# Designing a minibinder for a helix-turn-helix domain from Paenibacillaceae

The target is a helix-turn-helix conjugative transposon-like domain-containing protein from Paenibacillaceae, and the sequence used may represent just one domain of it.

Target sequence: MEAQNDPRVVPDDEFLTLLHRAKQNDPEAVLQLIELYKGDILRVSKYIHSPAEDAVSDIILEFLELIKEQEDQDK

Starting binder: QDAARRILALLEALEELLEEAAESGAGDPAAEARLERRLQMLEQMTENSPIPRAERIRIKILIRIVALVVIRIRRRRRRRRRRRRRRAQ

Predicted structure:
Amino acid sequence: MEAQNDPRVVPDDEFLTLLHRAKQNDPEAVLQLIELYKGDILRVSKYIHSPAEDAVSDIILEFLELIKEQEDQDK
Amino acid sequence: QDAARRILALLEALEELLEEAAESGAGDPAAEARLERRLQMLEQMTENSPIPRAERIRIKILIRIVALVVIRIRRRRRRRRRRRRRRAQ
Repeated sequence: MEAQNDPRVVPDDEFLTLLHRAKQNDPEAVLQLIELYKGDILRVSKYIHSPAEDAVSDIILEFLELIKEQEDQDK
Repeated sequence: QDAARRILALLEALEELLEEAAESGAGDPAAEARLERRLQMLEQMTENSPIPRAERIRIKILIRIVALVVIRIRRRRRRRRRRRRRRAQ
């Protein structure tokens, strides 16, 4: 059940295409990337001593910032 | 064994230290500093290792997700320090 929630099972070219779409602010691509990391996001949120909703929000914001920082993509 | 598997194994081991730091409750600056150094080391290994581009990005994102606990611990310590300064006035 976690195969769709694991970025490592997505083929490399599919993952890079998804990342490119997310950088163009495609909301479907952003949500799909978040879904791929959902298990890791939930796991880490347990260690943040605040309501889970707030912890997940913080992680999503950092995730979006990281997407914008990627320099080794093809452009 | 490739470089990506090695980095992921080290990150998994780091998560055990993360759990210990989070459970302390008070925030131990020495433990926080150790976590930050190890996370920085993993980032440098990810950038410098012969890893396919997609896999490198997958790992960089995962490292950042784990690093958020350290960021939250630092914010709690800053707020406690500010409260002490205000009371000293």

The target's site is largely helical. It combines nonpolar and aromatic residues, including Phe15, Tyr37, Val44, Tyr47 and Phe63, with charged ones such as Asp12, Arg43, Asp58 and Glu62. The 89-residue binder meets it with helices 1 and 3.

All structures and binding effects described here are computed predictions, not measurements. Each mutant is built on and compared with the template, the best design so far. Mutations are always in the binder, and target residues are identified as such.

1. Leu18Phe + Pro52Gln + Arg53His. Leu18 in helix 1 rests against target Tyr47. Pro52, in a loop, grazes target Asp12, and Arg53 in helix 3 brushes target Leu16 and Asp72 to Asp74. The mutant scores level with the template and is not kept. Phe18 and Gln52 repeat the old contacts, while His53 settles against target Leu16, so the interface changes little.

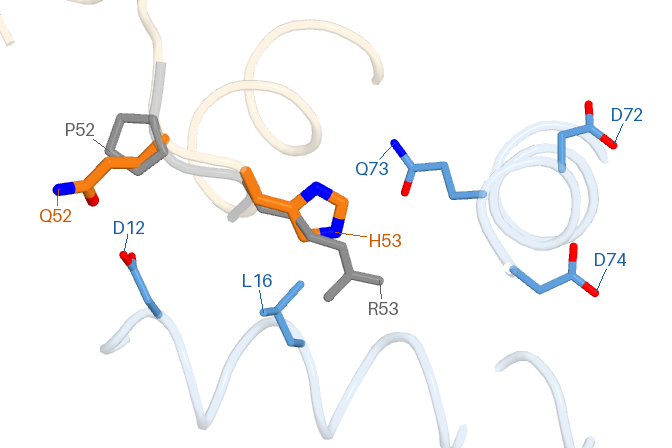
Arg53His and Pro52Gln near target Asp12, Leu16 and Asp72 to Asp74, with old side chains gray, new ones orange and target residues blue. The close-ups each come from a single predicted structure, whose polar contacts are dashed; the description keeps to bonds found in a majority of the models.

2. Ile57Gly + Ile65Glu. Both isoleucines lie in helix 3, Ile57 against target Phe15 and Leu19, and Ile65 against target Tyr37 and Ile41. This mutant scores far below the template, and no reliable bound structure emerges. Glycine removes a nonpolar side chain and destabilizes helices, while glutamate brings charge to a hydrophobic surface. Either could be responsible.

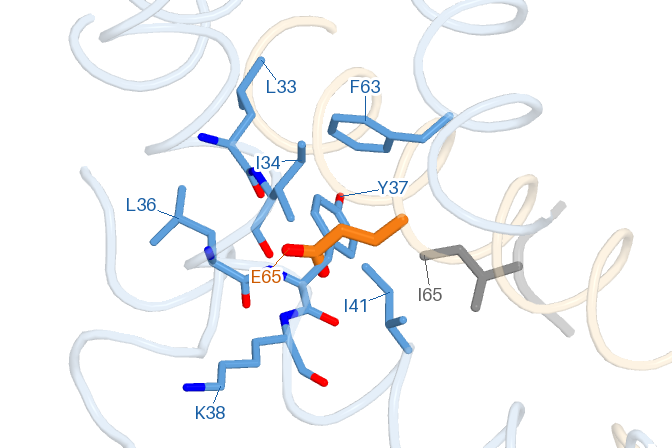
Ile65Glu, laid onto the template's pose, near target Tyr37, Ile41 and Phe63.

3. Arg58Pro + Lys60Tyr + Leu68Ile. Arg58 in helix 3 hydrogen-bonds to the backbone of target Pro7 and Val10, forms a salt bridge with target Asp12 and lies against target Phe15. Lys60 skims target Gln70, and Leu68 contacts target Ile59 and Glu62. The mutant is far inferior by the score and cannot be placed with confidence. Proline is the likeliest cause, since it cannot make arginine's bonds and tends to break helices.

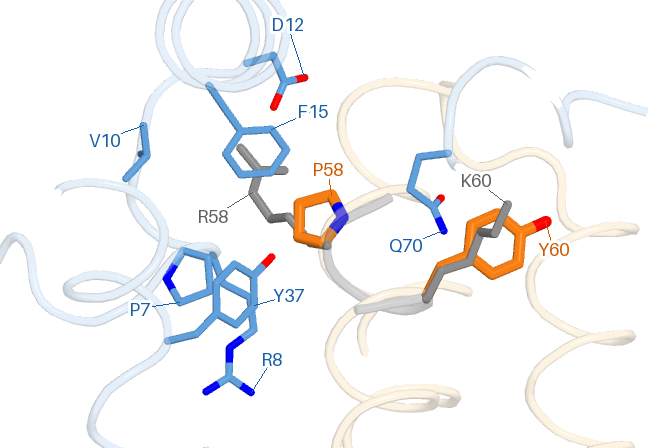
Arg58Pro and Lys60Tyr with target Pro7, Val10, Asp12, Phe15 and Gln70.

4. Leu18Ser + Arg58Ala. Leu18 touches target Tyr47, and Arg58 links target Pro7, Val10 and Asp12. The pair scores far below the template, with no dependable binding mode. Alanine suits a helix, so lost side-chain contacts are a more plausible explanation than a broken helix 3, although Ser18 may share the blame.

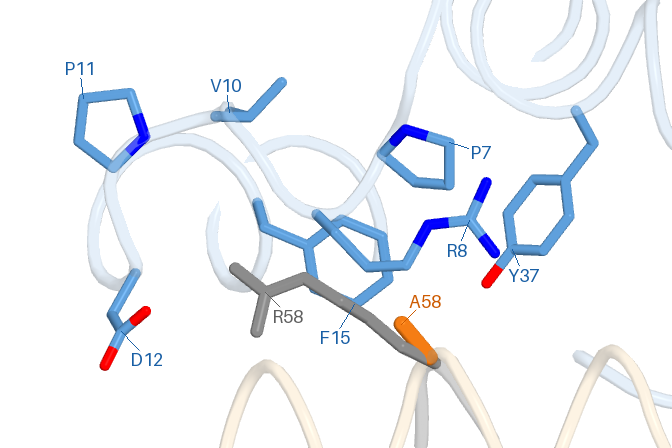
Arg58Ala among target Pro7, Val10, Asp12 and Phe15.

5. Glu15Val + Arg76Tyr. Glu15 in helix 1 forms a salt bridge with target Arg43, while Arg76 in helix 3 only just reaches target His49. The score is about unchanged, and the template stays. Tyr76 leans on that histidine, and Val15 makes little contact. Binder Glu12 now pairs with target Arg43, which may offset the lost bridge.

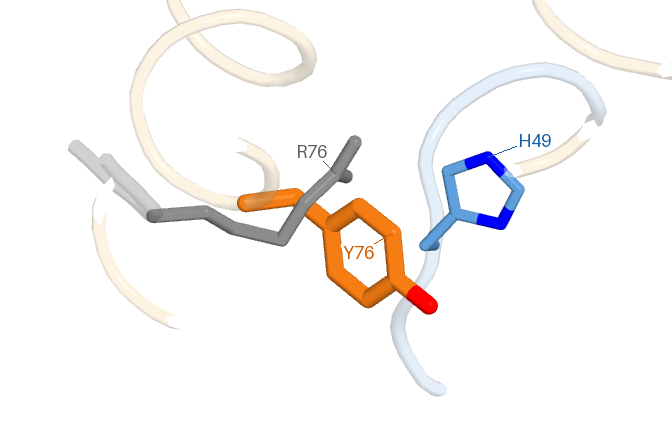
Arg76Tyr beside target His49.

6. Arg56Lys + Arg58Phe. Arg56 has no persistent partner, whereas Arg58 bonds to target Pro7, Val10 and Asp12. By the score this mutant is far inferior, and its position on the target is uncertain. Phenylalanine offers neither positive charge nor side-chain hydrogen bonds, which suggests that bulk alone does not satisfy this site.

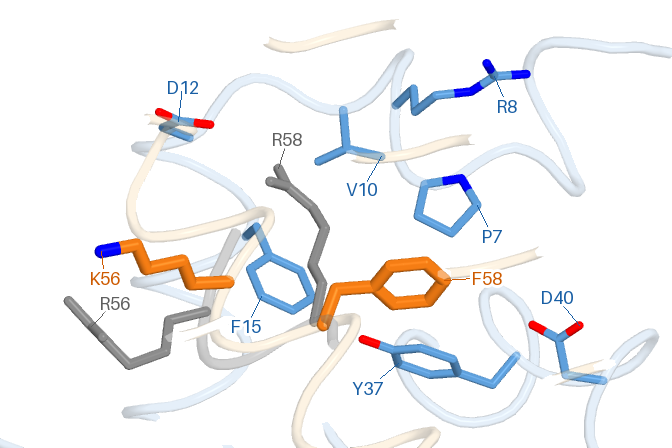
Arg58Phe and Arg56Lys near target Pro7, Val10, Asp12, Phe15 and Tyr37.

7. Glu15Ile + Leu18Phe. The original residues meet target Arg43 and Tyr47, respectively. The mutant roughly ties with the template and is set aside. Ile15 lies against the arginine and Phe18 against the tyrosine. Binder Glu12 and Glu19 both form salt bridges with target Arg43, so neighboring acids again appear to stand in for Glu15.

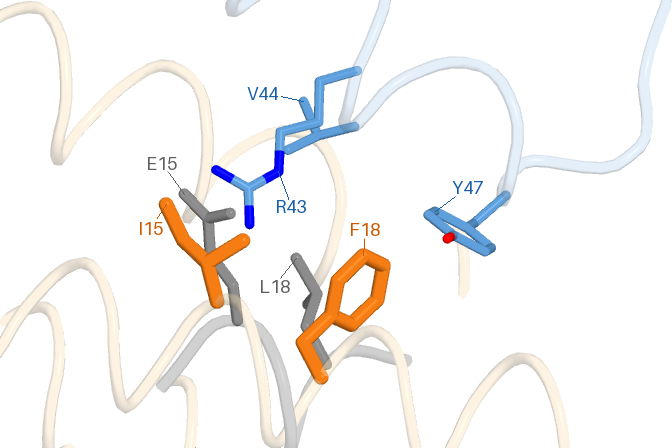
Glu15Ile and Leu18Phe facing target Arg43, Val44 and Tyr47.

8. Leu18Glu + Arg58Lys. Leu18 sits on target Tyr47, and Arg58 engages target Asp12 and the nearby backbone. The two designs score about alike, so the template is retained. Lys58 preserves the salt bridge and the hydrogen bonds to target Pro7 and Val10. Glu18 still touches the tyrosine and takes over from Glu15 in pairing with target Arg43. Together with mutants 3, 4 and 6, this suggests that position 58 needs a long, positively charged hydrogen-bond donor.

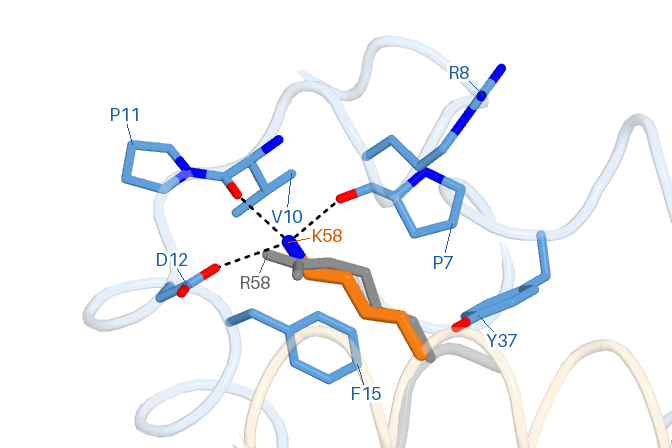
Arg58Lys with target Pro7, Val10, Asp12 and Phe15.

9. Lys60Arg + Ile61Leu. In helix 3, Lys60 makes glancing contact with target Gln70, and Ile61 fits against target Tyr37 and Phe63. The mutant scores above the template and replaces it. Arg60 hydrogen-bonds to target Gln70, while Leu61 keeps both aromatic partners and also reaches target Leu66 and Gln70. Arginine's longer reach and leucine's different branching may both help.

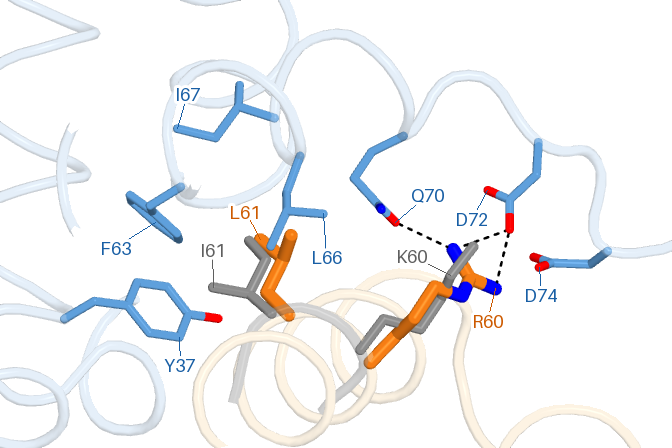
Ile61Leu and Lys60Arg near target Tyr37, Phe63, Leu66 and Gln70.

10. Leu8Trp + Arg76Val. In the new template, Leu8 in helix 1 touches target Arg8, and Arg76 touches target His49. This pair is far superior by the score and is carried forward. Each new residue keeps its predecessor's partner, while binder Glu15 gains a salt bridge with target Lys46, Val69 reaches target Ile59, and Ile73 meets target Ile48. Tryptophan's broad ring is well suited to lying against arginine, and valine trims a crowded run of positive charges, but their contributions cannot be separated.

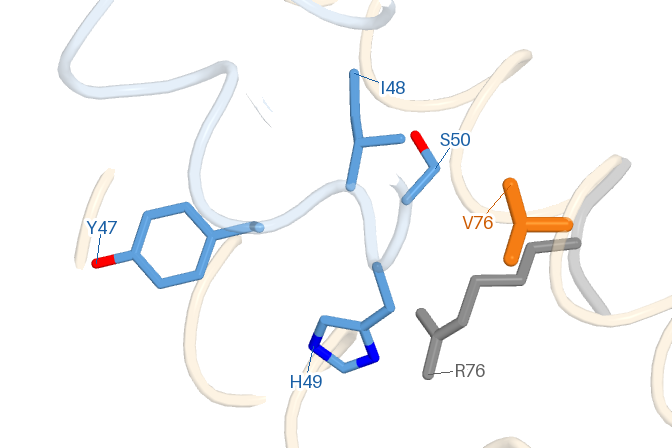
Arg76Val near target Tyr47, Ile48, His49 and Ser50.

11. Ile57His + Leu62Gln. Ile57 contacts target Phe15, Leu19 and Gln70, and Leu62 borders target Asp40. The result scores far below the template. Gln62 gains a hydrogen bond to the aspartate, but His57 retains only target Leu19, and binder Arg60 and Leu61 lose target Gln70. The new bond probably cannot repay the loss of nonpolar packing.

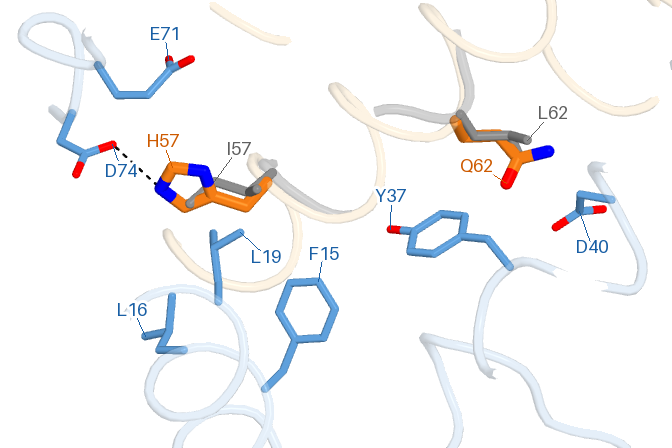
Ile57His and Leu62Gln with target Phe15, Leu19 and Asp40.

12. Ile65Thr + Leu68Tyr. Ile65 nestles against target Tyr37, Ile41 and Phe63, while Leu68 touches target Glu62. The mutant is on a par with the template and is not adopted. The smaller Thr65 makes only faint contacts, whereas Tyr68 spreads over target Asp58, Ile59 and Glu62. A loss at one position may be balanced by a gain at the other.

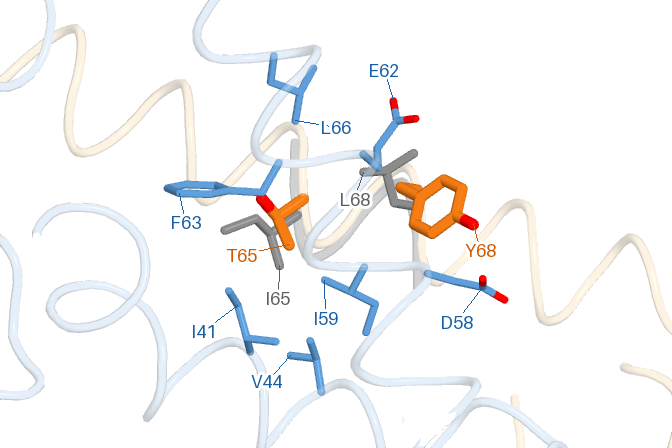
Ile65Thr and Leu68Tyr near target Ile41, Asp58, Ile59, Glu62 and Phe63.

13. Ala22Ser + Leu68Arg + Arg72Lys. Ala22 in helix 1 meets target Tyr47. In helix 3, Leu68 touches target Glu62, while Arg72 forms a salt bridge with that glutamate and lies against target Ile48 and Asp58. Superior by the score, this mutant becomes the template. Ser22 keeps the tyrosine contact, Arg68 pairs with target Glu62 and reaches target Leu66, and Lys72 pairs with target Asp58. Giving each acid its own positive partner is a plausible source of the gain.

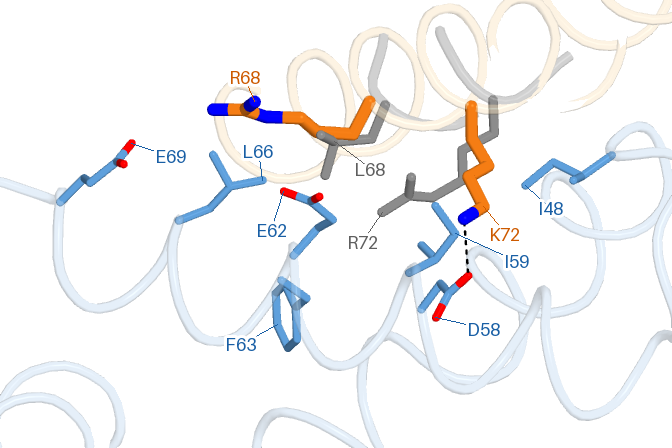
Leu68Arg and Arg72Lys with target Ile48, Asp58, Glu62 and Leu66.

14. Asp2Arg + Glu15Val + Val76His. Asp2 has no stable target contact, and Val76 rests on target His49. Glu15 now lies against target Arg43, forms a salt bridge with target Lys46 and hydrogen-bonds to target Tyr47. The mutant scores below the template. Arg2 finds no partner and His76 keeps the old one, but Val15 touches only target Arg43, and binder Ile65 loses target Tyr37 and Ile41. Glu15 has more polar partners here than in mutants 5 and 7, which may make it harder to replace.

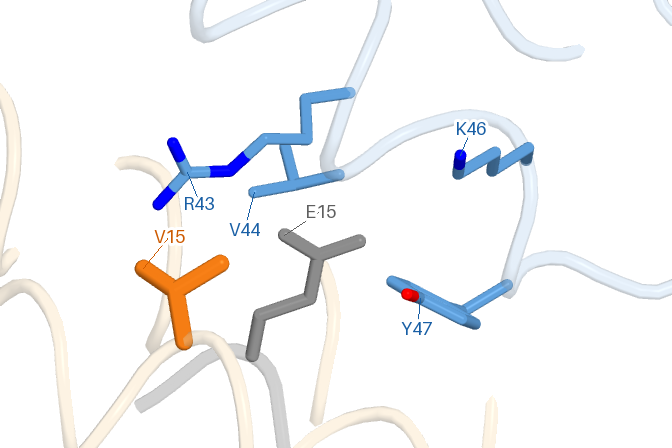
Glu15Val facing target Arg43, Val44, Lys46 and Tyr47.

15. Trp8Glu + Pro52Ser. Trp8 lies against target Arg8, and Pro52 grazes target Asp12. The combination is far inferior by the score. Ser52 hydrogen-bonds to the aspartate, but Glu8 makes no lasting contact, despite a charge complementary to arginine. Binder Glu15 and Ser22 also lose target Tyr47, suggesting that helix 1 is less well seated without the tryptophan.

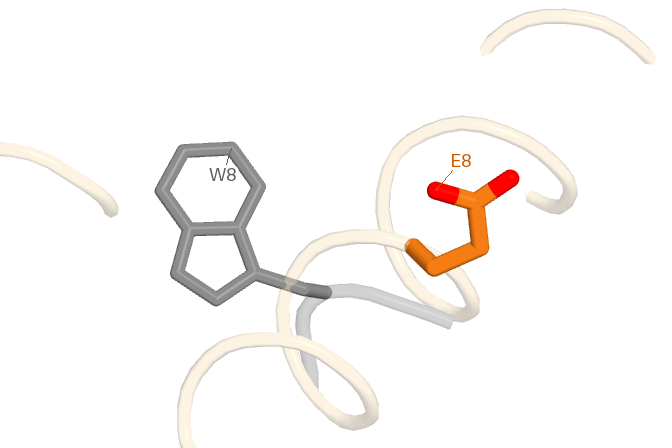
Trp8Glu, with the template laid onto the mutant's pose and no target residue close enough to be drawn.

16. Glu15Val + Pro52Ser. Glu15 bonds to target Lys46 and Tyr47, while Pro52 sits at the edge of target Asp12. The score falls far below the template's. Val15 contacts target Arg43 and Val44 without replacing those bonds, and Ser52 again bonds to the aspartate. Serine may add to the loss, but because Gln52 was tolerated in mutant 1, a simple requirement for proline does not explain it.

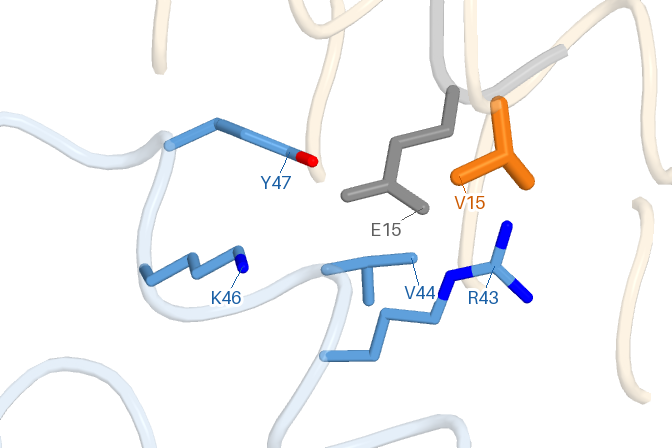
Glu15Val near target Arg43, Val44, Lys46 and Tyr47.

17. Glu15Val + Leu18Ile. Glu15 engages target Arg43, Lys46 and Tyr47, and Leu18 fits against target Val44 and Tyr47. This mutant scores far below the template. Val15 merely brushes the target, and Ile18 has no consistent contact. Both side chains branch close to the backbone and may lack the reach of those they replace.

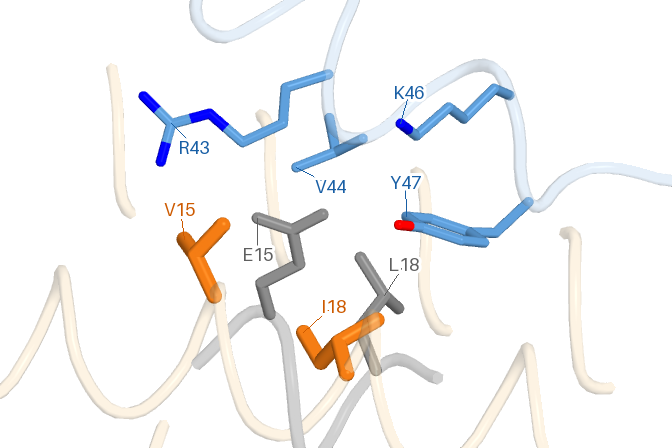
Glu15Val and Leu18Ile opposite target Arg43, Val44, Lys46 and Tyr47.

18. Trp8Glu + Ala30Gly. Trp8 contacts target Arg8, whereas Ala30 in helix 2 has no regular target partner. The mutant is inferior by the score. Neither new residue holds a contact, and the salt bridge from binder Glu15 to target Lys46 disappears, as in mutant 15. The repetition implicates the loss of tryptophan, though glycine could also weaken helix 2.

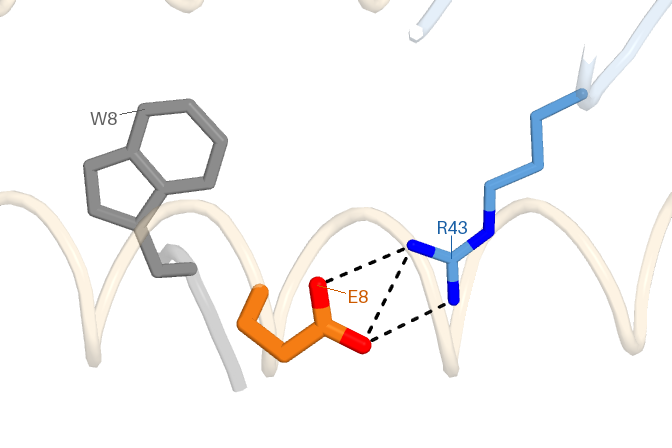
Trp8Glu, with the template laid onto the mutant's pose, near target Arg43.

19. Glu15Val + Gln40Arg. Glu15 bonds to target Lys46 and Tyr47, and Gln40 in helix 2 makes no sustained target contact. The pair scores below the template. Arg40 also stays unengaged, while Val15 touches target Arg43 and Val44. Binder Glu12 pairs with target Arg43, but this apparently cannot make up for the missing bonds of Glu15.

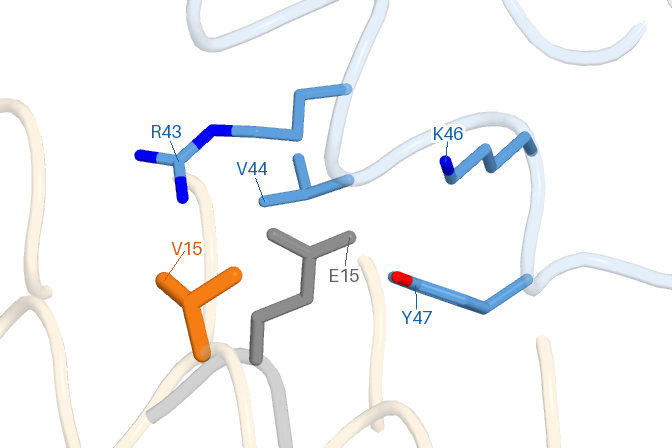
Glu15Val beside target Arg43, Val44, Lys46 and Tyr47.

Mutant 13 is the best design overall. It carries Leu8Trp + Ala22Ser + Lys60Arg + Ile61Leu + Leu68Arg + Arg72Lys + Arg76Val, scores far above the starting binder and has a confidently predicted interface.

Final binder: QDAARRIWALLEALEELLEEASESGAGDPAAEARLERRLQMLEQMTENSPIPRAERIRIRLLIRIVARVVIKIRRVRRRRRRRRRRRAQ

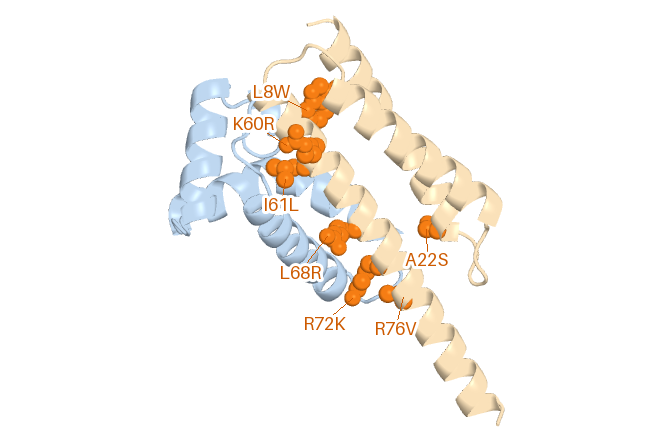
The final complex, with the target pale blue, the binder pale orange and side chains that differ from the start shown as orange spheres.

Because every mutant combines changes, preferences at single positions remain inferences. The predictions favor a nonpolar face on helix 3: Ile57 against target Phe15 and Leu19, Leu61 and Ile65 against target Tyr37 and Phe63, and Val69 and Ile73 by target Ile48. Around it they favor long, positive side chains: arginine or lysine at 58 for target Asp12 and the adjacent backbone, Arg60 for target Gln70, Arg68 for target Glu62, and Lys72 for target Asp58. On helix 1 they favor Trp8 against target Arg8, Leu18 against target Val44 and Tyr47, and Glu15 wherever it can bond to target Lys46 and Tyr47.

The predictions disfavor uncharged residues at 58, glycine or histidine at 57, glutamate at 8 or 65, and serine at 52. In the refined interface they also argue against valine at 15, especially with isoleucine at 18, and against giving up established nonpolar packing for an extra hydrogen bond.